The target is a Skp family chaperone for outer membrane proteins, from Negativicoccus succinicivorans. The site is mostly helical, combining methionine-rich nonpolar surfaces with a glutamine-rich stretch and a few charged side chains.

Target sequence: MFKTSMMTAVLAAGTVLSACAAGTGVLNVDMALQASPKYQPMVQQMQKVEQQYAPQLKAMEADLNQMKTQQEQQQAMQGKYKALIQSYMQDREKATAALQKDLNKATQEVLRDQKLDIILAQPVQIAAKAKDEKVVDVTPEVAAKLKK

The starting design, a 68-residue minibinder: SKEKLEAAISKLLSDLKSGKAKTAEERAALLREALSQVSPEDRDLVKMMYFVHNPFLGIADDFFFYSN

Predicted starting complex, target first:
């Protein structure tokens, strides 16, 4: 289990000593990821995973849709479909793991470099903020780190 | 409890099917709320139900899913 580096919740700010006001970054994850040379191989691998599992997932969905109760579906997921779904989820995780690690590292570096308290993944709706509160679009900076 | 598990899954699936969570982050927030209501041994089932019943599942969803 790795540290959560992108959260929708505001983290408690530590005492960050900076000449800058504490700030919030906003990140378009999809845009940033596309800058990585690993992005297209990841997309291709994910397409392969989807194709590998598509017939079995379709058959499973048809079977689950015929069940009368959510409890029956839960039992099937914990029983006859458990291995299928766990394998599918594991293959998706394997396909994205390198970029997830790179993204986590890049966002932590930008958080430090820009002296931000938190980076929120887009889309972000801000209901209110103090007039002097800093909100920075960090997508270009994260993308630049992922290009390496 | 079984009652909390069933309520969490029902709410999660209803919210997903309604389409109110239009982005991967919004869908991940629904998943996080459901996971917060169940015991650790039930979290895998909730995740499996999320993956199977998420009509909008895409690559972006994975980047918010495994970080929880």
């Amino acid at each position: 289990m790795f540290k959560t580096s992108m959260m929708t919740a505001v983290l408690a700010a530590g005492t960050v000593l900076s000449a800058c006001a504490a700030g919030t970054g906003v990140l378009n994850v999809d845009m940033a990821l596309q800058a990585s040379p690993k992005y297209q191989p990841m997309v291709q691998q994910m397409q392969k995973v989807e194709q590998q599992y598509a017939p079995q997932l379709k058959a499973m969905e048809a079977d689950l849709n015929q069940m009368k109760t959510q409890q029956e579906q839960q039992q099937a997921m914990q029983g006859k479909y458990k291995a299928l779904i766990q394998s599918y989820m594991q293959d998706r995780e394997k396909a994205t793991a390198a970029l997830q690690k790179d993204l986590n590292k890049a966002t932590q570096e930008v958080l430090r470099d820009q002296k931000l308290d938190i980076i929120l993944a887009q889309p972000v709706q801000i209901a209110a903020k103090a007039k002097d509160e800093k909100v920075v679009d960090v997508t270009p900076e994260v993308a630049a780190k992922l290009k390496k | 409890s079984k009652e909390k598990l069933e309520a969490a899954i029902s709410k999660l699936l209803s919210d997903l099917k309604s389409g109110k969570a239009k982005t991967a982050e919004e869908r991940a927030a629904l998943l996080r709320e459901a996971l917060s209501q169940v015991s650790p041994e039930d979290r895998d089932l909730v995740k499996m139900m999320y993956f199977v019943h998420n009509p909008f599942l895409g690559i972006a969803d994975d980047f918010f899913f495994y970080s929880n």

Every structure and change in binding discussed here is computed, and none is measured.

## Mutant 1: D62P

Problem: We want a binder at least as good as the current lead, our starting design. Does D62P clear that bar?

Solution: No, it is predicted to fall far short. Binder Asp62 forms a salt bridge with target Arg92, whereas the mutant has no reliable placement. Proline removes the charge and probably distorts helix 4 too.

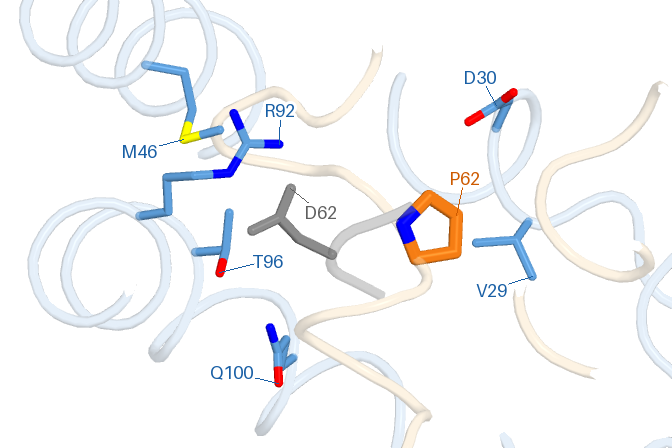
D62P laid onto the earlier pose near target Arg92, with the old side chain grey, the new one orange and target residues blue. Dashes in these pictures mark polar contacts in a single prediction; some don't hold up in repeat predictions, and the text doesn't count them.

## Mutant 2: Y66K

Problem: How does Y66K stack up against the current lead?

Solution: Roughly level in predicted binding. Binder Tyr66, in a loop, hydrogen-bonds to the target's Met89 backbone and touches its Glu93 and Gln100. Lysine instead forms a salt bridge with Glu93, apparently an even trade. We keep tyrosine.

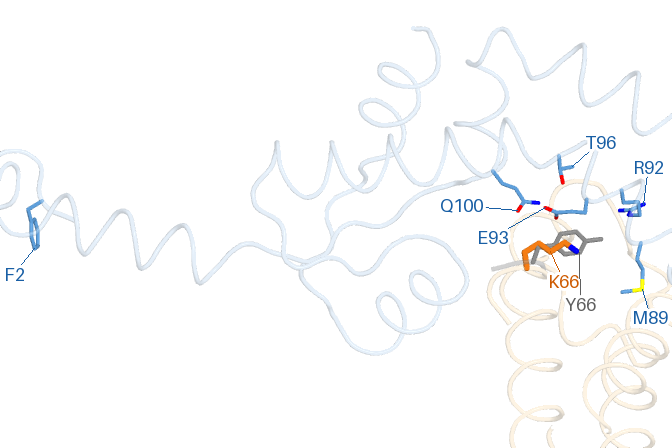
Y66K beside target Met89, Glu93 and Gln100.

## Mutant 3: M48V and L57W

Problem: Do M48V and L57W together favour or disfavour binding?

Solution: They strongly disfavour predicted binding. Binder Met48 rests against target Met77 and Ile85, and binder Leu57 against target Arg92. The mutant finds no convincing pose. Valine may be too short or tryptophan too bulky; we cannot separate their effects.

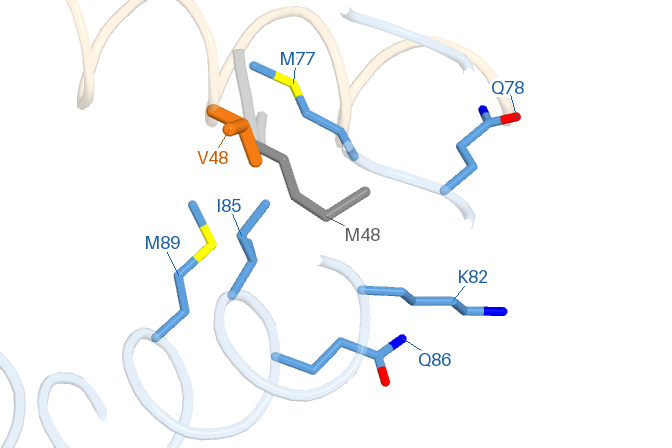
M48V near target Met77 and Ile85.

## Mutant 4: S67A

Problem: Is S67A at least as good as the current lead?

Solution: Yes, it is predicted to match it. Binder Ser67 only grazes target Met6, and alanine makes no lasting contact. Elsewhere, binder Met48 gains target Lys82, while binder His53 loses its hydrogen bond to target Gln73. Serine stays, though its hydroxyl seems dispensable.

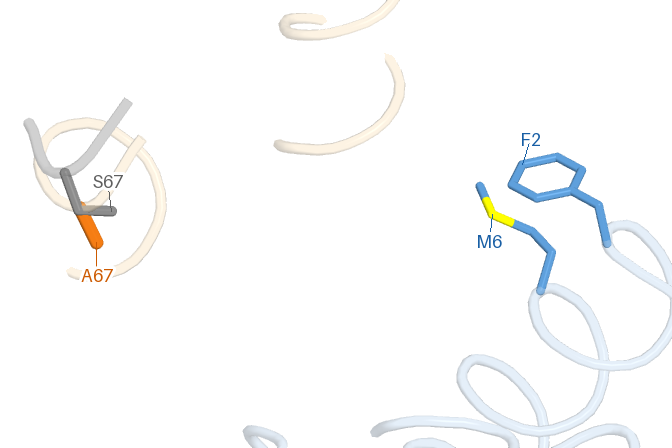
S67A near target Phe2 and Met6.

## Mutant 5: A60L

Problem: Where does A60L stand against the current lead?

Solution: Ahead in predicted binding. In binder helix 4, Ala60 scarcely reaches target Asp30, while leucine lies against both Val29 and Asp30. Binder Met48 also gains target Lys82. The longer side chain plausibly fills unused space, and we carry A60L forward.

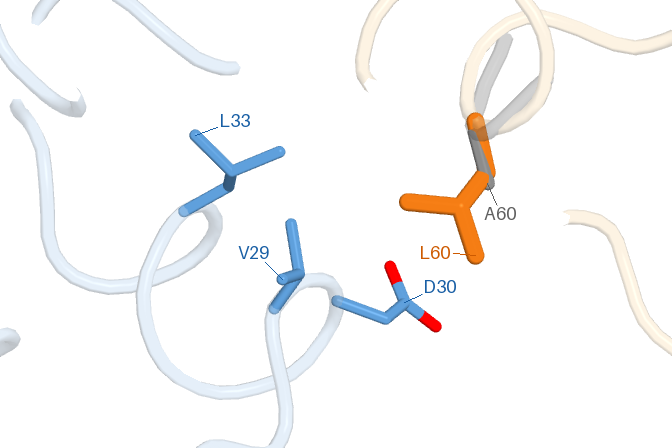
A60L beside target Val29, Asp30 and Leu33.

## Mutant 6: P55Y

Problem: Does P55Y help or hinder binding?

Solution: It is predicted to hinder it greatly. Binder Pro55 has no stable target contact. Tyrosine reaches target Leu57, the pose shifts, and binder Phe56 meets target Glu61. The binder loses hydrogen bonds to target Gln70 and Gln73, and its own Leu57 leaves target Arg92. Proline may hold this loop in shape.

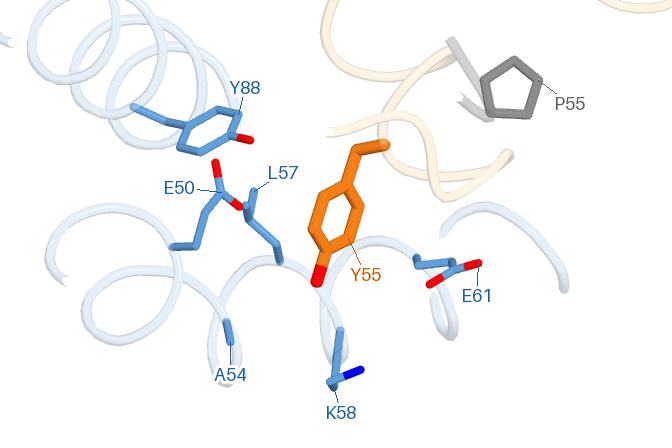
P55Y near target Leu57 and Glu61, with the old binder laid onto the new pose.

## Mutant 7: E6L

Problem: Does E6L meet the standard of the current lead?

Solution: No, its predicted binding is far weaker. Glu6, in binder helix 1, hydrogen-bonds to target Gln70 and Gln74 and touches Gln71. The mutant cannot be placed with confidence, perhaps because leucine's side chain offers these amides no hydrogen bonds.

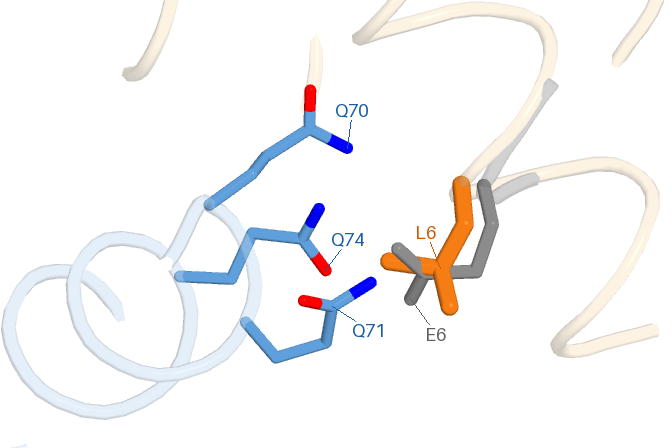
E6L laid onto the earlier pose beside target Gln70, Gln71 and Gln74.

## Mutant 8: M48Q

Problem: How does M48Q compare with the current lead?

Solution: It trails in predicted binding. From binder helix 3, Met48 spans target Met77, Lys82 and Ile85; glutamine retains only Ile85. Hydrogen bonds to target Gln70 and Gln73 also disappear. Glutamine is similar in length, so its polarity is the likely mismatch with this greasy patch.

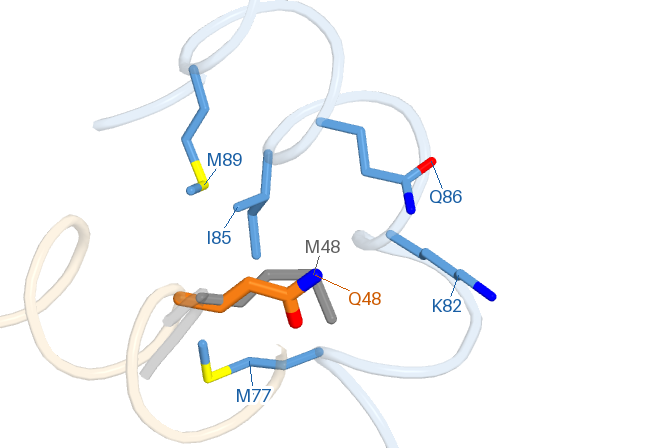
M48Q among target Met77, Lys82 and Ile85.

## Mutant 9: L60F

Problem: Does L60F favour or disfavour binding?

Solution: It disfavours it, as modelled. The ring keeps target Asp30 and reaches Leu33 and Tyr39, but gives up Val29, while binder Glu6 loses its hydrogen bond to target Gln70. Since leucine outdoes both alanine and phenylalanine, this spot seems to suit an intermediate size.

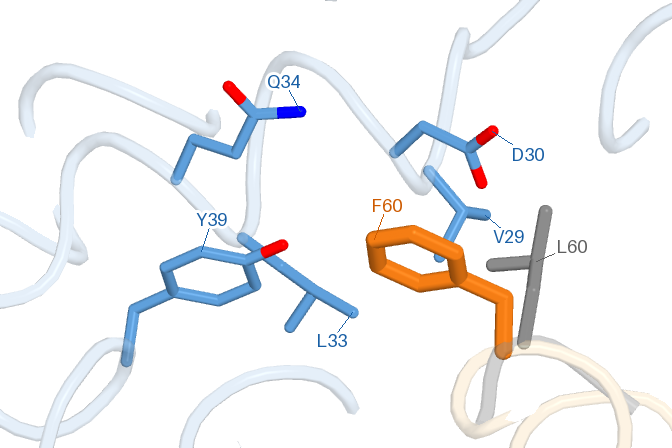
L60F among target Val29, Asp30, Leu33 and Tyr39.

## Mutant 10: I59F

Problem: Does I59F hold up against the current lead?

Solution: Yes, predicted binding is about equal. Binder Ile59 sits against target Met42, Val43 and Met46; phenylalanine keeps these and adds Tyr39. This nonpolar patch appears to accept a ring without rewarding it, and isoleucine stays.

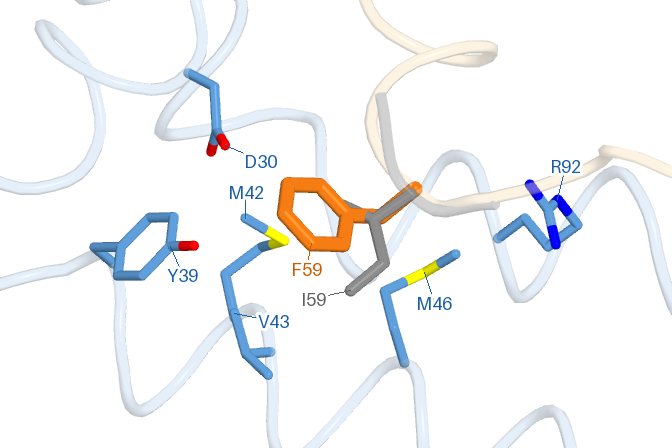
I59F beside target Tyr39, Met42, Val43 and Met46.

## Mutant 11: E6N and F56R

Problem: How do E6N and F56R together stack up against the current lead?

Solution: Ahead of it, by prediction. Like glutamate, binder Asn6 hydrogen-bonds to target Gln74 and Gln70, reaching the latter through its backbone. Binder Ser10 gains a backbone hydrogen bond to Gln70 too. Binder position 56 makes no persistent contact before or after. We carry both replacements forward, unable to credit either alone.

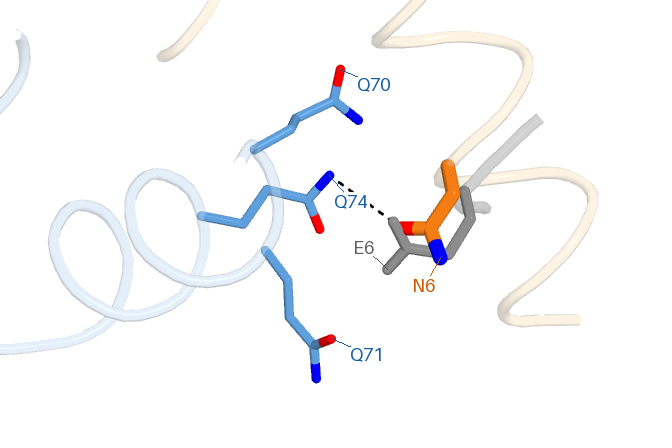
E6N beside target Gln70, Gln71 and Gln74.

## Mutant 12: L45T and F63H

Problem: Does pairing L45T with F63H help or hinder binding?

Solution: It severely hinders predicted binding. Binder Leu45 leans on target Gln74 and Gln78, while binder Phe63 nestles among target Leu33, Met42, Thr96, Leu99 and Gln100. No dependable pose emerges for the mutant. Both replacements add polarity where nonpolar packing probably matters, and either could be responsible.

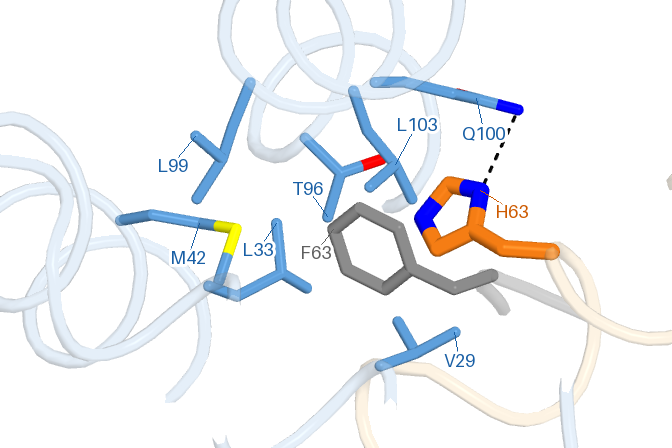
F63H among target Leu33, Met42, Thr96, Leu99 and Gln100.

## Mutant 13: L5Y

Problem: Does L5Y clear the bar set by the current lead?

Solution: No, it is predicted to fall short. Binder Leu5 merely brushes target Gln74. Tyrosine presses against it, but binder Asn6 loses its hydrogen bonds and binder Ile9 loses contact with Gln74. The ring seems to displace more useful interactions.

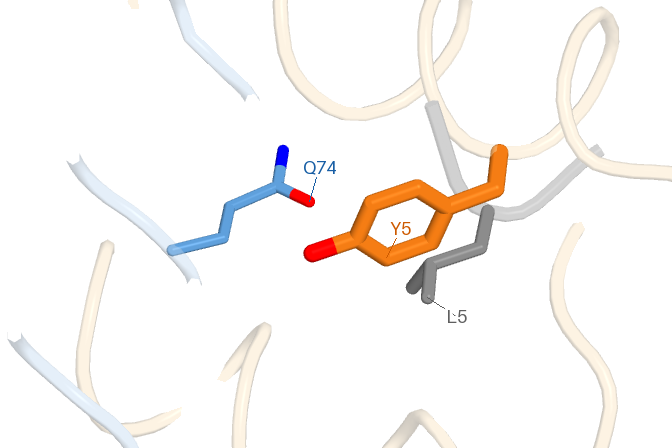
L5Y beside target Gln74.

## Mutant 14: F51V

Problem: How does F51V fare against the current lead?

Solution: It moves ahead in predicted binding. Phe51, in binder helix 3, touches target Met89 and Arg92; valine touches Tyr88 and Met89. A compact side chain may fit more comfortably, although the contacts alone do not settle why. We carry F51V forward.

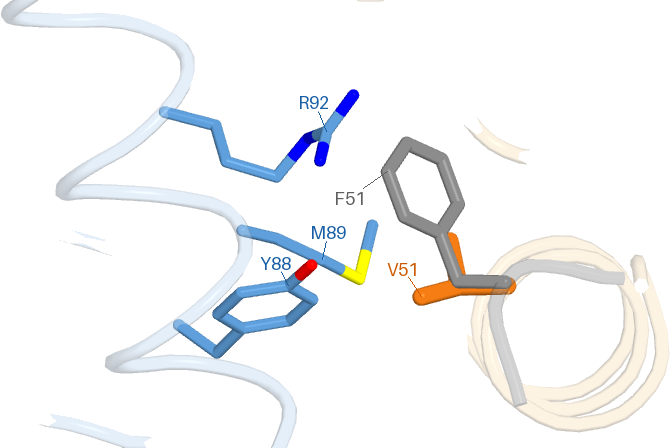
F51V beside target Tyr88, Met89 and Arg92.

## Mutant 15: T23N

Problem: Does T23N favour or disfavour binding?

Solution: It is predicted to do neither. This binder loop position has no sustained target contact with either side chain. Binder Ser10 loses its backbone hydrogen bond to target Gln70 at no evident cost. Threonine stays.

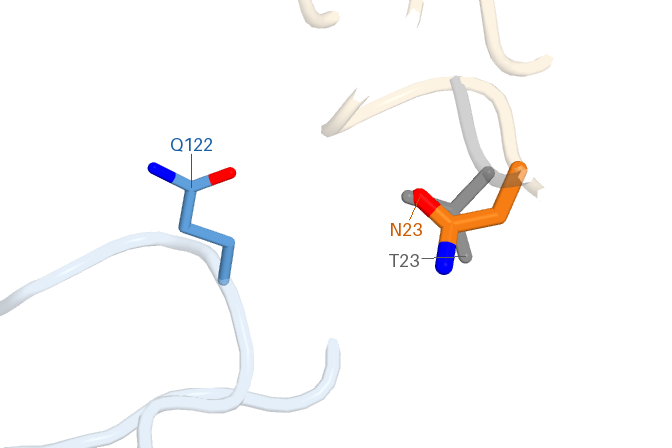
T23N with target Gln122.

## Mutant 16: N6R

Problem: Is N6R at least as good as the current lead?

Solution: No, its computed binding is weaker. Binder Asn6 hydrogen-bonds to target Gln70 and Gln74, whereas arginine only skims them and Gln71. Polarity alone seems insufficient, and arginine may be too long to align with these partners.

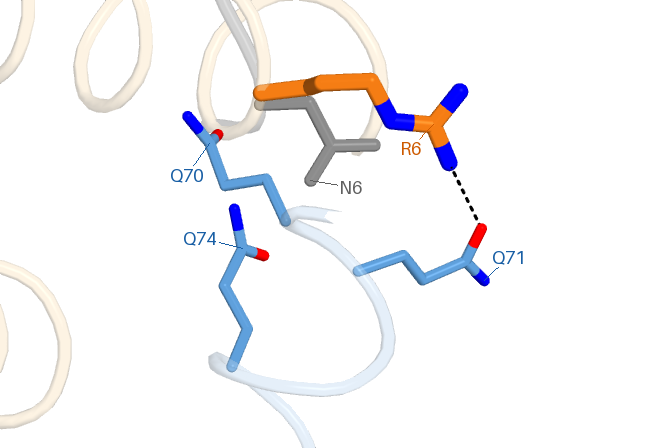
N6R beside target Gln70, Gln71 and Gln74.

## Mutant 17: S10T

Problem: Where does S10T stand against the current lead?

Solution: Roughly level, as modelled. Binder Ser10 hydrogen-bonds through its backbone to target Gln70, and threonine also bonds to that residue. The extra methyl group appears to change little, and we keep serine.

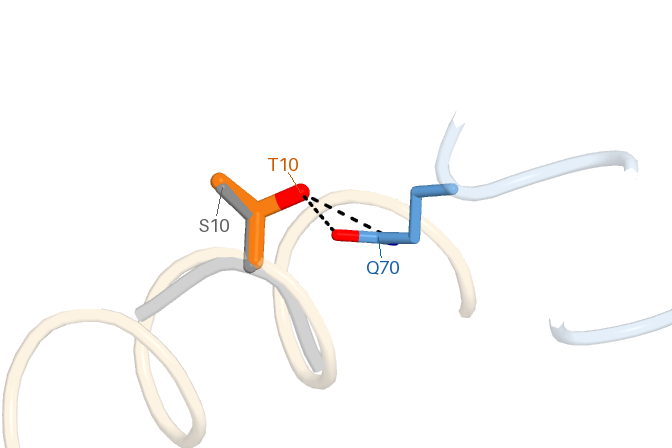
S10T beside target Gln70.

## What this target wants

The best design carries A60L, E6N, F56R and F51V, and is predicted to bind far better than the starting design.

Its sequence: SKEKLNAAISKLLSDLKSGKAKTAEERAALLREALSQVSPEDRDLVKMMYVVHNPRLGILDDFFFYSN

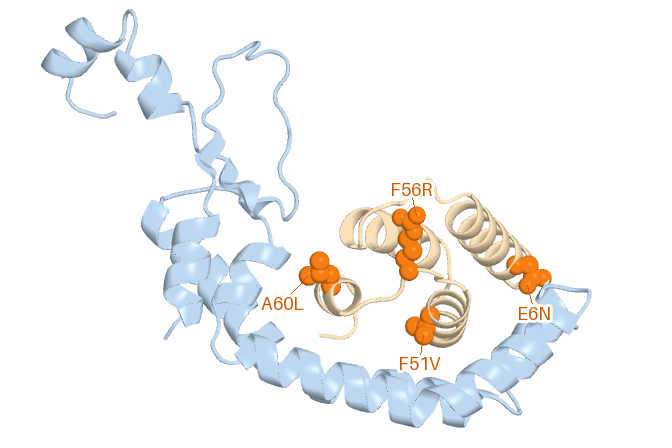
The final complex, with the target pale blue, the binder pale orange and side chains that differ from the start as orange spheres.

The predictions favour a largely nonpolar binder face. On helix 3, that means methionine at 48 against target Met77 and Ile85, and compact valine at 51, alongside Leu45, Met49 and Val52. On helix 4, it means isoleucine or phenylalanine at 59, medium-sized leucine at 60, and probably phenylalanine at 63, which is tested only in a pair.

Around that face, they favour well-matched polar partners: binder Asp62 for target Arg92, and a hydrogen-bonding residue such as asparagine at binder position 6 for target Gln70 and Gln74. Binder positions 10, 23, 66 and 67 tolerate the replacements tried.

In the binder, the predictions argue against proline at 62, tyrosine in place of Pro55, glutamine at 48, leucine or arginine at 6, and bulky rings at 5 or 60, where new contacts come at the expense of existing ones.